# Swapping side chains on a nanobody against a bacterial ABM domain

The target was a bacterial ABM domain-containing protein, possibly one domain of a longer chain. Its site combined helices, strands and loops, with aromatic and aliphatic side chains among charged ones.

Target sequence: MFIVANRIPVAVDWQDEFENRFRQRVGQIDQQAGFVSMQILKPVSEGAPYIVFTSWQDEAAFEAWVQSEGFKLSHQNPLPKEAFTGRPMIEKHQVVIST

Starting nanobody: QVQLVESGGGLVQPGGSLRLSCAASGFSFSSYNIFYNGWFRQAPGQGLEAVAAIITSGGSTYYADSVKGRFTISRDNSKNTLYLQMNSLRAEDTAVYYCAAANNYYPERPDFVDYWGQGTLVTVSS

Structure prediction before any mutation:
Amino acid sequence: MFIVANRIPVAVDWQDEFENRFRQRVGQIDQQAGFVSMQILKPVSEGAPYIVFTSWQDEAAFEAWVQSEGFKLSHQNPLPKEAFTGRPMIEKHQVVIST
Amino acid sequence: QVQLVESGGGLVQPGGSLRLSCAASGFSFSSYNIFYNGWFRQAPGQGLEAVAAIITSGGSTYYADSVKGRFTISRDNSKNTLYLQMNSLRAEDTAVYYCAAANNYYPERPDFVDYWGQGTLVTVSS
Repeated sequence: MFIVANRIPVAVDWQDEFENRFRQRVGQIDQQAGFVSMQILKPVSEGAPYIVFTSWQDEAAFEAWVQSEGFKLSHQNPLPKEAFTGRPMIEKHQVVIST
Repeated sequence: QVQLVESGGGLVQPGGSLRLSCAASGFSFSSYNIFYNGWFRQAPGQGLEAVAAIITSGGSTYYADSVKGRFTISRDNSKNTLYLQMNSLRAEDTAVYYCAAANNYYPERPDFVDYWGQGTLVTVSS
């Protein structure tokens, strides 16, 4: 199982709008072949970013998603510059232990 | 120290071709922590426009609609160099072209770029 964690530092004044966009979005990623799950993680530690945590059957499934029309549509209306306190950072992981 | 150095700019007639290069030092384009590597451009009096990028380690690509079919991005990991082949050039392609790299997949967000080159001028004029 392949994990993509998109770490997004969201300004406090924009956190509700950030979350609302995920709640209101059409489920384009849910229909993607090889998609397993998505979790939106709100930081509880001071200074920590949000994490858009996605699970995939393999890396190829994630790469197909990035090239898809659903991905393009999901990213067409970005939040303005002021919504972010820093740059997003992608981390990729292979699950090696699961219990 | 991370450096991106562009080259290959110059004057070219409409319909002509140029190949831009971006040599990287201080990191590898193929490294785990570099997700995006690509090109932005800025025409006189305009903002930055995303042109083309390699978005994932698997080589997924992005092209602006204005350059699709004319421009080709590629990467030579053994030379740690990113290329932009620009064919069928038009006057509206005149701009300073910047190499960019980031640890994210937002090719249309210059505010999310981690590393910038110094730029290379491309002038398309008869």

Every verdict on binding here came from scoring the interface of a predicted structure, so neither structures nor outcomes were measured. Numbering runs sequentially along each chain, not by an antibody scheme.

In the starting model, the nanobody's CDR3 made most of the contacts. Its Asn103 paired backbones with target Ile90, its Phe112 lay against target Phe84, Arg87 and Pro88, and its Asp114 formed a salt bridge with that arginine. From CDR1, Phe35 met target Phe62 and Ile90. Each step modified the incumbent, the best nanobody so far.

## Step 1: Asn104→Ile, Tyr105→Met, Val113→Glu

Together, these CDR3 swaps were predicted to be severely harmful and were dropped. Binder Asn104 had hydrogen-bonded to the backbone of target Pro88. Binder Tyr105 had bonded to target Asn6 and leaned on target Phe71, His75 and Ile90, while binder Val113 only grazed target Arg87. The variant could not be placed reliably, and no single swap could be blamed.

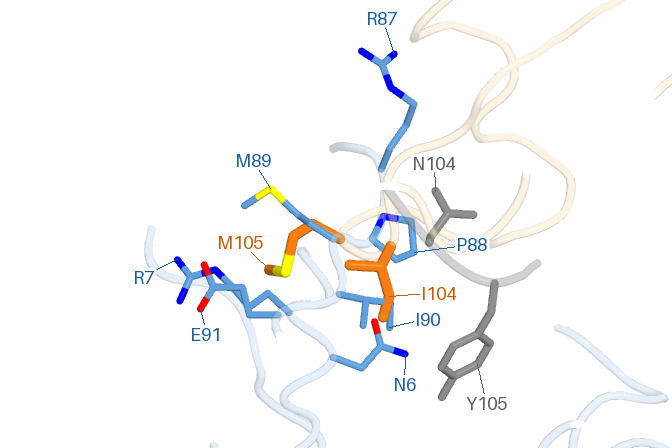
Tyr105→Met and Asn104→Ile overlaid on the earlier pose, with old side chains gray, new ones orange, and target residues including Asn6, Pro88 and Ile90 blue. Here and below, any dashes link polar atoms that lie close in one sampled model; the text follows the consensus of the predictions, so the two can differ.

## Step 2: Ser57→Arg, Asn104→Tyr, Phe112→Asn

This set was predicted to be very harmful, so the starting design stayed. In CDR2, Ser57 had hydrogen-bonded to target Lys92, while binder Asn104 and Phe112 both touched target Pro88. No dependable pose emerged. Replacing a phenyl ring with a small amide plausibly cost nonpolar contact, though either other swap could have contributed.

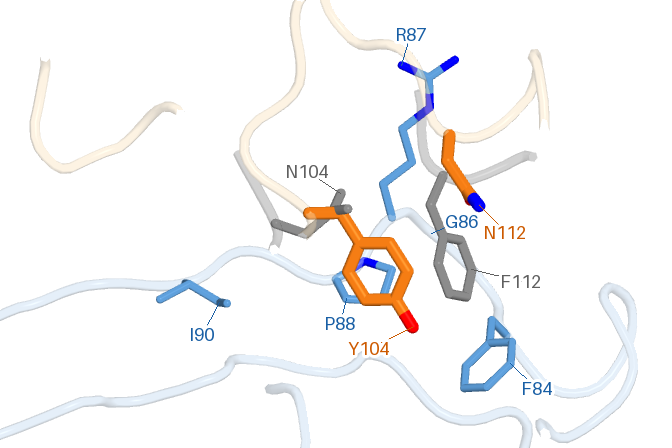
Phe112→Asn and Asn104→Tyr beside target Phe84, Arg87 and Pro88.

## Step 3: Glu108→Arg

Predicted to be helpful, this CDR3 swap entered the incumbent. The glutamate had no stable partner, and the arginine merely brushed target Gln76. Meanwhile binder Phe35 left target Phe62, and target Pro88 lost its hydrogen bond from binder Asn104 and its contact with binder Tyr106. The contacts did not explain the gain.

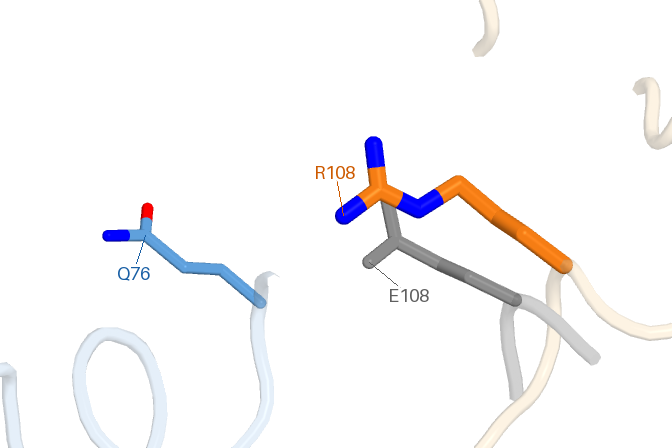
Glu108→Arg near target Gln76.

## Step 4: Tyr105→Phe, Pro107→Ile, Asp111→Tyr

These swaps were predicted to be harmless but no improvement, and were not kept. Binder Phe105 retained the tyrosine's neighbors and added target Phe62, suggesting that the hydroxyl was dispensable. Binder position 107 had no lasting contact either way, and binder Tyr111 rested against target Lys81, which the aspartate had only skimmed.

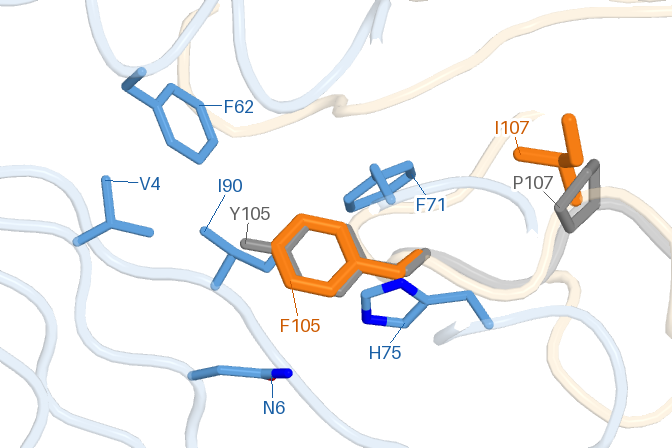
Tyr105→Phe and Pro107→Ile with target Asn6, Phe62, Phe71, His75 and Ile90.

## Step 5: Asn104→Trp

On its own, this swap was predicted to be severely harmful and was discarded. The asparagine had sat against target Pro88, and the tryptophan variant found no trustworthy placement. Isoleucine and tyrosine here had also belonged to failed sets, so the position probably had little tolerance for bulkier, greasier side chains.

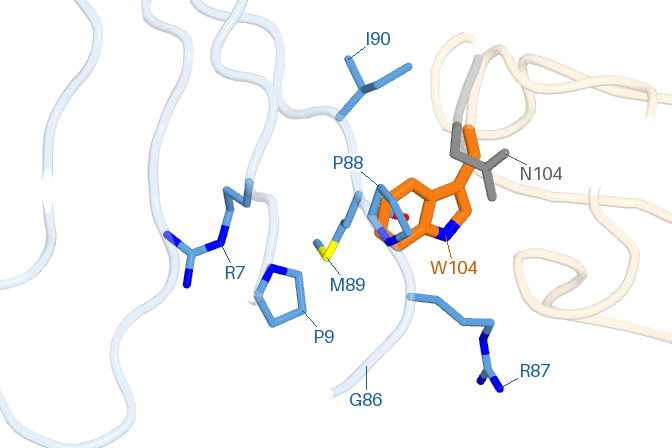
Asn104→Trp overlaid on the earlier pose, near target Arg87, Pro88 and Met89.

## Step 6: Tyr106→Gln

The glutamine was predicted to be harmful, and tyrosine stayed. Its ring had lain against target His75 and Pro78, whereas glutamine scarcely reached the proline. Aromatic faces stack well on proline, and losing that surface probably outweighed a new backbone hydrogen bond from binder Val113 to target Arg87.

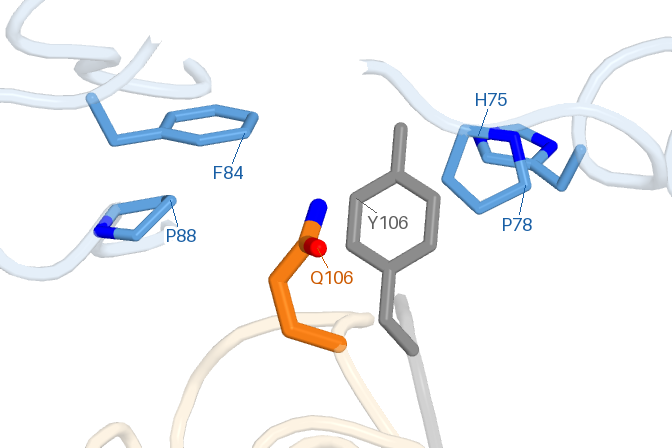
Tyr106→Gln among target His75, Pro78, Phe84 and Pro88.

## Step 7: Asn103→Val

Valine here was predicted to be very harmful, leaving the incumbent unchanged. Besides pairing main chains with target Ile90, binder Asn103 had hydrogen-bonded to that residue's backbone through its side chain. Valine's side chain cannot do this, which may be why no convincing complex was modelled.

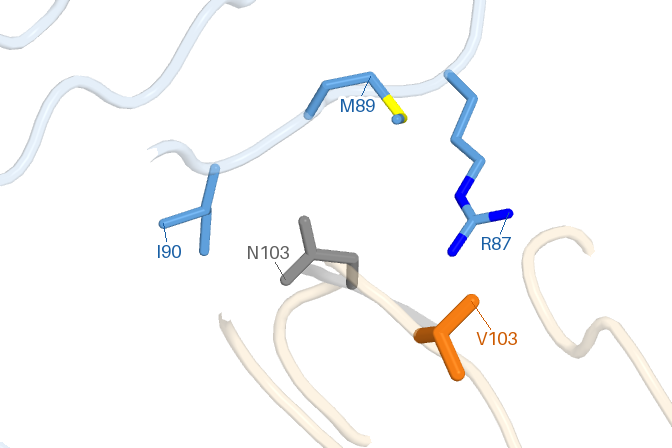
Asn103→Val beside target Arg87, Met89 and Ile90.

## Step 8: Asp111→Leu

This swap was predicted to be severely harmful and was set aside. The aspartate had made only glancing contact with target Lys81 and Arg87, too little to explain why the variant lacked a reliable pose. Lost charge was not a sufficient answer either, since tyrosine had been tolerated here within step 4.

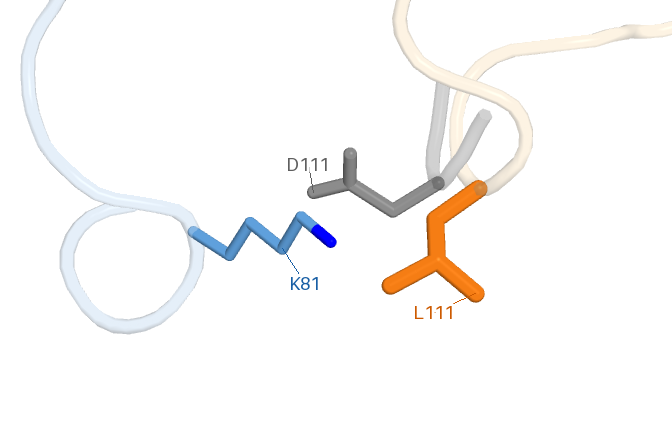
Asp111→Leu next to target Lys81.

## Step 9: Ile55→Leu, Arg109→Glu

The pair was predicted to be helpful, and both swaps were carried forward. In CDR2, Leu55 settled onto target Val66, which isoleucine had hardly reached. Binder Arg109 had contacted target Pro78 and bonded to the backbone of target Leu79; the glutamate instead lay against target Lys81, a plausible charge match, though no salt bridge appeared.

Elsewhere, binder Phe35 regained target Phe62, and binder Ser57 and Asn104 gained hydrogen bonds to target Gln67 and Pro88, respectively. Binder Tyr105 and Tyr106 shed some packing. Neither swap could be credited alone.

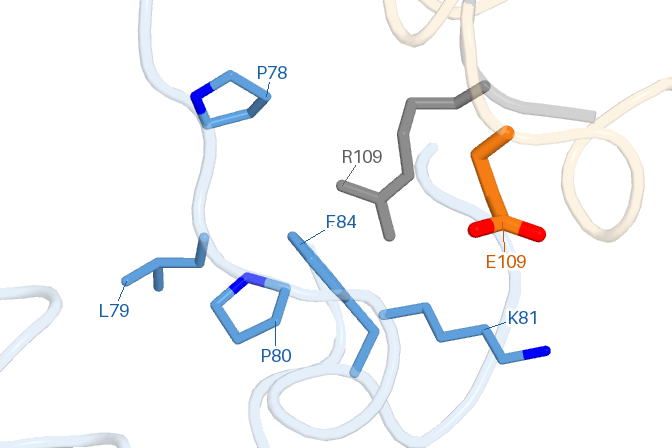
Arg109→Glu with target Pro78, Leu79 and Lys81.

## Step 10: Phe35→Met, Ser60→Gln

In combination these were predicted to be harmful, and neither was retained. Binder Phe35 had nestled among target Phe62, Val66, Phe71 and Ile90; methionine kept only the last and added target Lys92. Binder Gln60 engaged more than serine had, hydrogen-bonding to the backbones of target Gln67 and Ser68, although binder Ser57 lost its own bond. Thinner hydrophobic packing seemed the likelier cause, but it was not isolated.

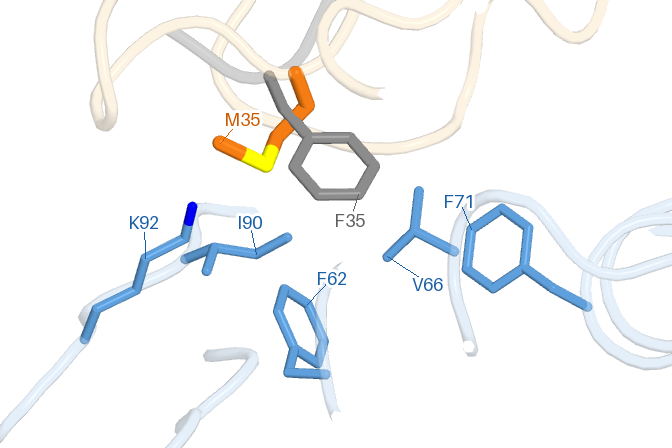
Phe35→Met among target Phe62, Val66, Phe71, Ile90 and Lys92.

## Step 11: Tyr105→Met

Methionine was predicted to be harmless, with no clear advantage, so the incumbent kept tyrosine. The new side chain preserved contact with target Phe71 and His75 and added target Phe62 and Ile90. Binder Leu55 and Thr56 gained contacts while binder Ser57 and Asn104 lost hydrogen bonds, perhaps an even trade. This shifted suspicion for step 1 toward its other swaps.

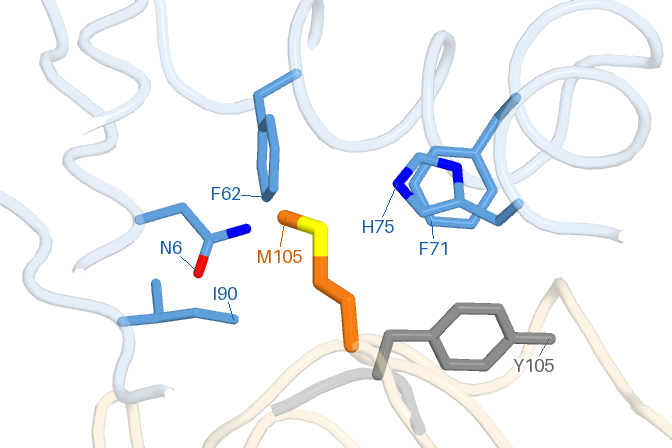
Tyr105→Met against target Phe62, Phe71, His75 and Ile90.

## Step 12: Gly58→Ser, Tyr106→Val, Glu109→Ile

These swaps were predicted to be highly harmful and went no further. Binder Gly58 had brushed target Gln67, binder Tyr106 had covered target Pro78, Phe84 and Pro88, and binder Glu109 had met target Lys81. Without a credible pose the cause stayed open, though a penalty for losing the ring would have agreed with step 6.

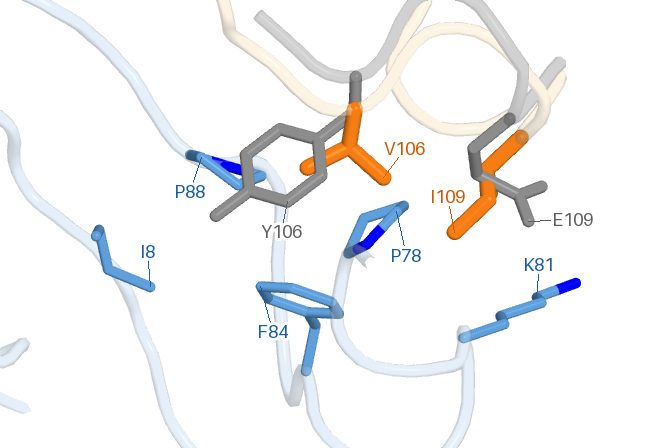
Tyr106→Val and Glu109→Ile near target Pro78, Lys81, Phe84 and Pro88.

## Step 13: Ser60→Gly

Removing this side chain was predicted to be harmless, and with nothing gained the incumbent stood. Serine's faint contacts with target Val66 and Gln67 disappeared, suggesting that they had contributed little.

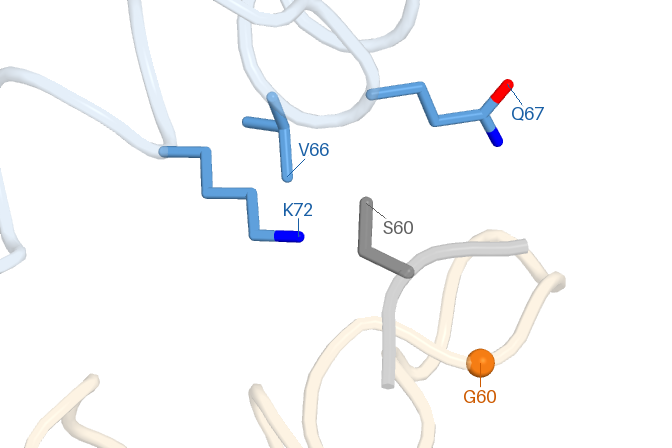
Ser60→Gly near target Val66, Gln67 and Lys72.

## Step 14: Asn103→Asp, Tyr106→Phe

The two swaps were predicted to be severely harmful and were rejected. The variant's placement was uncertain. Phenylalanine preserved the ring that had faced target Pro78, Phe84 and Pro88, but aspartate lacked the amide donor suited to the backbone of target Ile90. Given step 7, binder Asp103 was the stronger suspect, although the missing tyrosine hydroxyl could also have mattered.

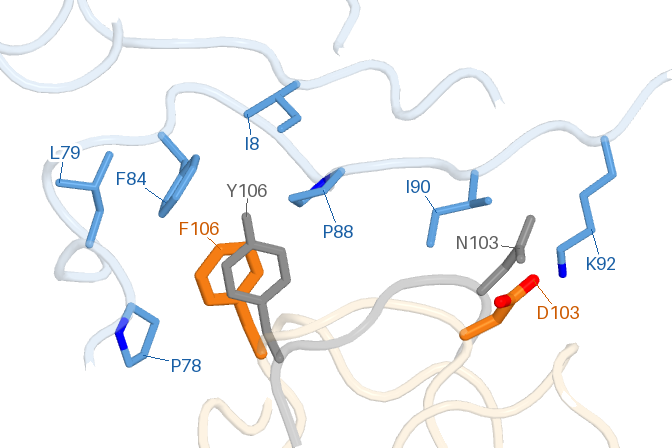
Tyr106→Phe and Asn103→Asp with target Pro78, Phe84, Pro88 and Ile90.

## Step 15: Phe35→Trp, Ser60→Arg, Val113→Leu

Predicted to be very harmful, this trio was not adopted. Binder Phe35 had occupied the hydrophobic patch around target Phe62, binder Ser60 had been marginal, and the backbone of binder Val113 had bonded to target Arg87. Tryptophan may have overfilled the patch, but all three side chains grew, and there was no reliable model to separate their effects.

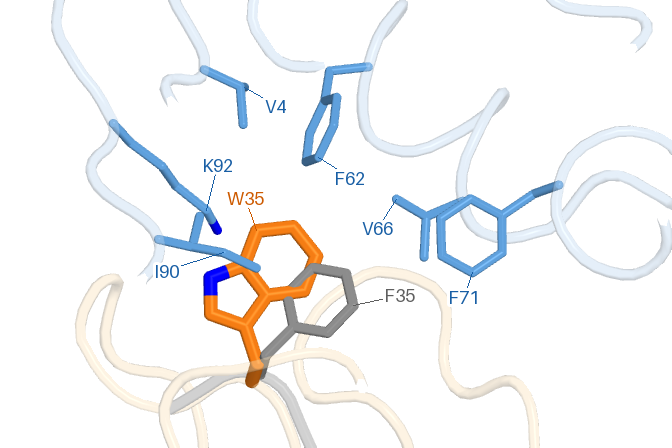
Phe35→Trp among target Phe62, Val66, Phe71 and Ile90.

## Step 16: Thr56→Gly, Ser57→Lys, Tyr105→Met

This combination was predicted to be helpful and became the incumbent. Binder Lys57 exchanged serine's backbone hydrogen bond to target Gln67 for one to target Glu63, and formed a salt bridge with target Glu59. Binder Gly56 lightly touched target Glu63 and Val66, where threonine had held no stable contact. Binder Met105 again added target Phe62 and Ile90. Target Val66 traded contact with binder Leu55 for binder Ser60.

Methionine alone had been neutral on the same incumbent, so the gain probably required one or both CDR2 swaps. Lysine suited the acidic helix surface, and glycine may have freed the loop to position it.

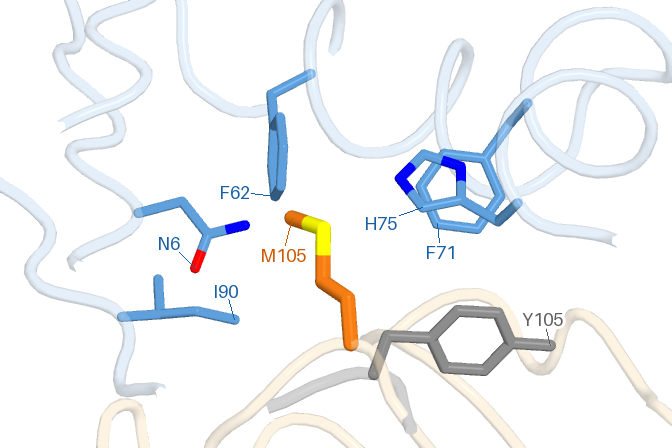
Tyr105→Met with target Asn6, Phe62, Phe71, His75 and Ile90.

## The resulting nanobody

The best design overall carried Ile55→Leu, Thr56→Gly, Ser57→Lys, Tyr105→Met, Glu108→Arg and Arg109→Glu. It was predicted to be far better than the start, with a confidently modelled interface.

Final sequence: QVQLVESGGGLVQPGGSLRLSCAASGFSFSSYNIFYNGWFRQAPGQGLEAVAAILGKGGSTYYADSVKGRFTISRDNSKNTLYLQMNSLRAEDTAVYYCAAANNMYPREPDFVDYWGQGTLVTVSS

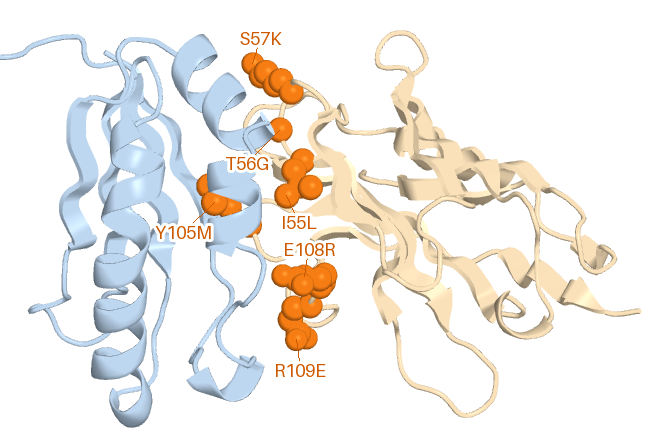
The whole complex, with the target pale blue, the nanobody pale orange and side chains that differ from the start as orange spheres.

## What this target wanted from a binder

The predictions favored a CDR3 anchored by Asn103, its amide and main chain bonded to target Ile90, with a compact binder Asn104 beside target Pro88. They favored aromatic rings on the nonpolar surfaces: binder Phe35 against target Phe62, Val66, Phe71 and Ile90, and binder Tyr106 and Phe112 around target Phe84 and Pro88, though Phe112 was never changed alone. Binder position 105 accepted tyrosine, phenylalanine or methionine.

Around that core, the preferred model matched charges, pairing binder Lys57, Asp111 and Asp114 with target Glu59, Lys81 and Arg87, respectively. Binder Glu109 also lay against target Lys81, and binder Arg108 helped for unclear reasons.

On the binder, the predictions argued against replacing the amide at 103, adding bulk at 104, removing the ring at 106 or putting leucine at 111. Less directly, they also discouraged trading Phe35 for either a flexible chain or a larger ring.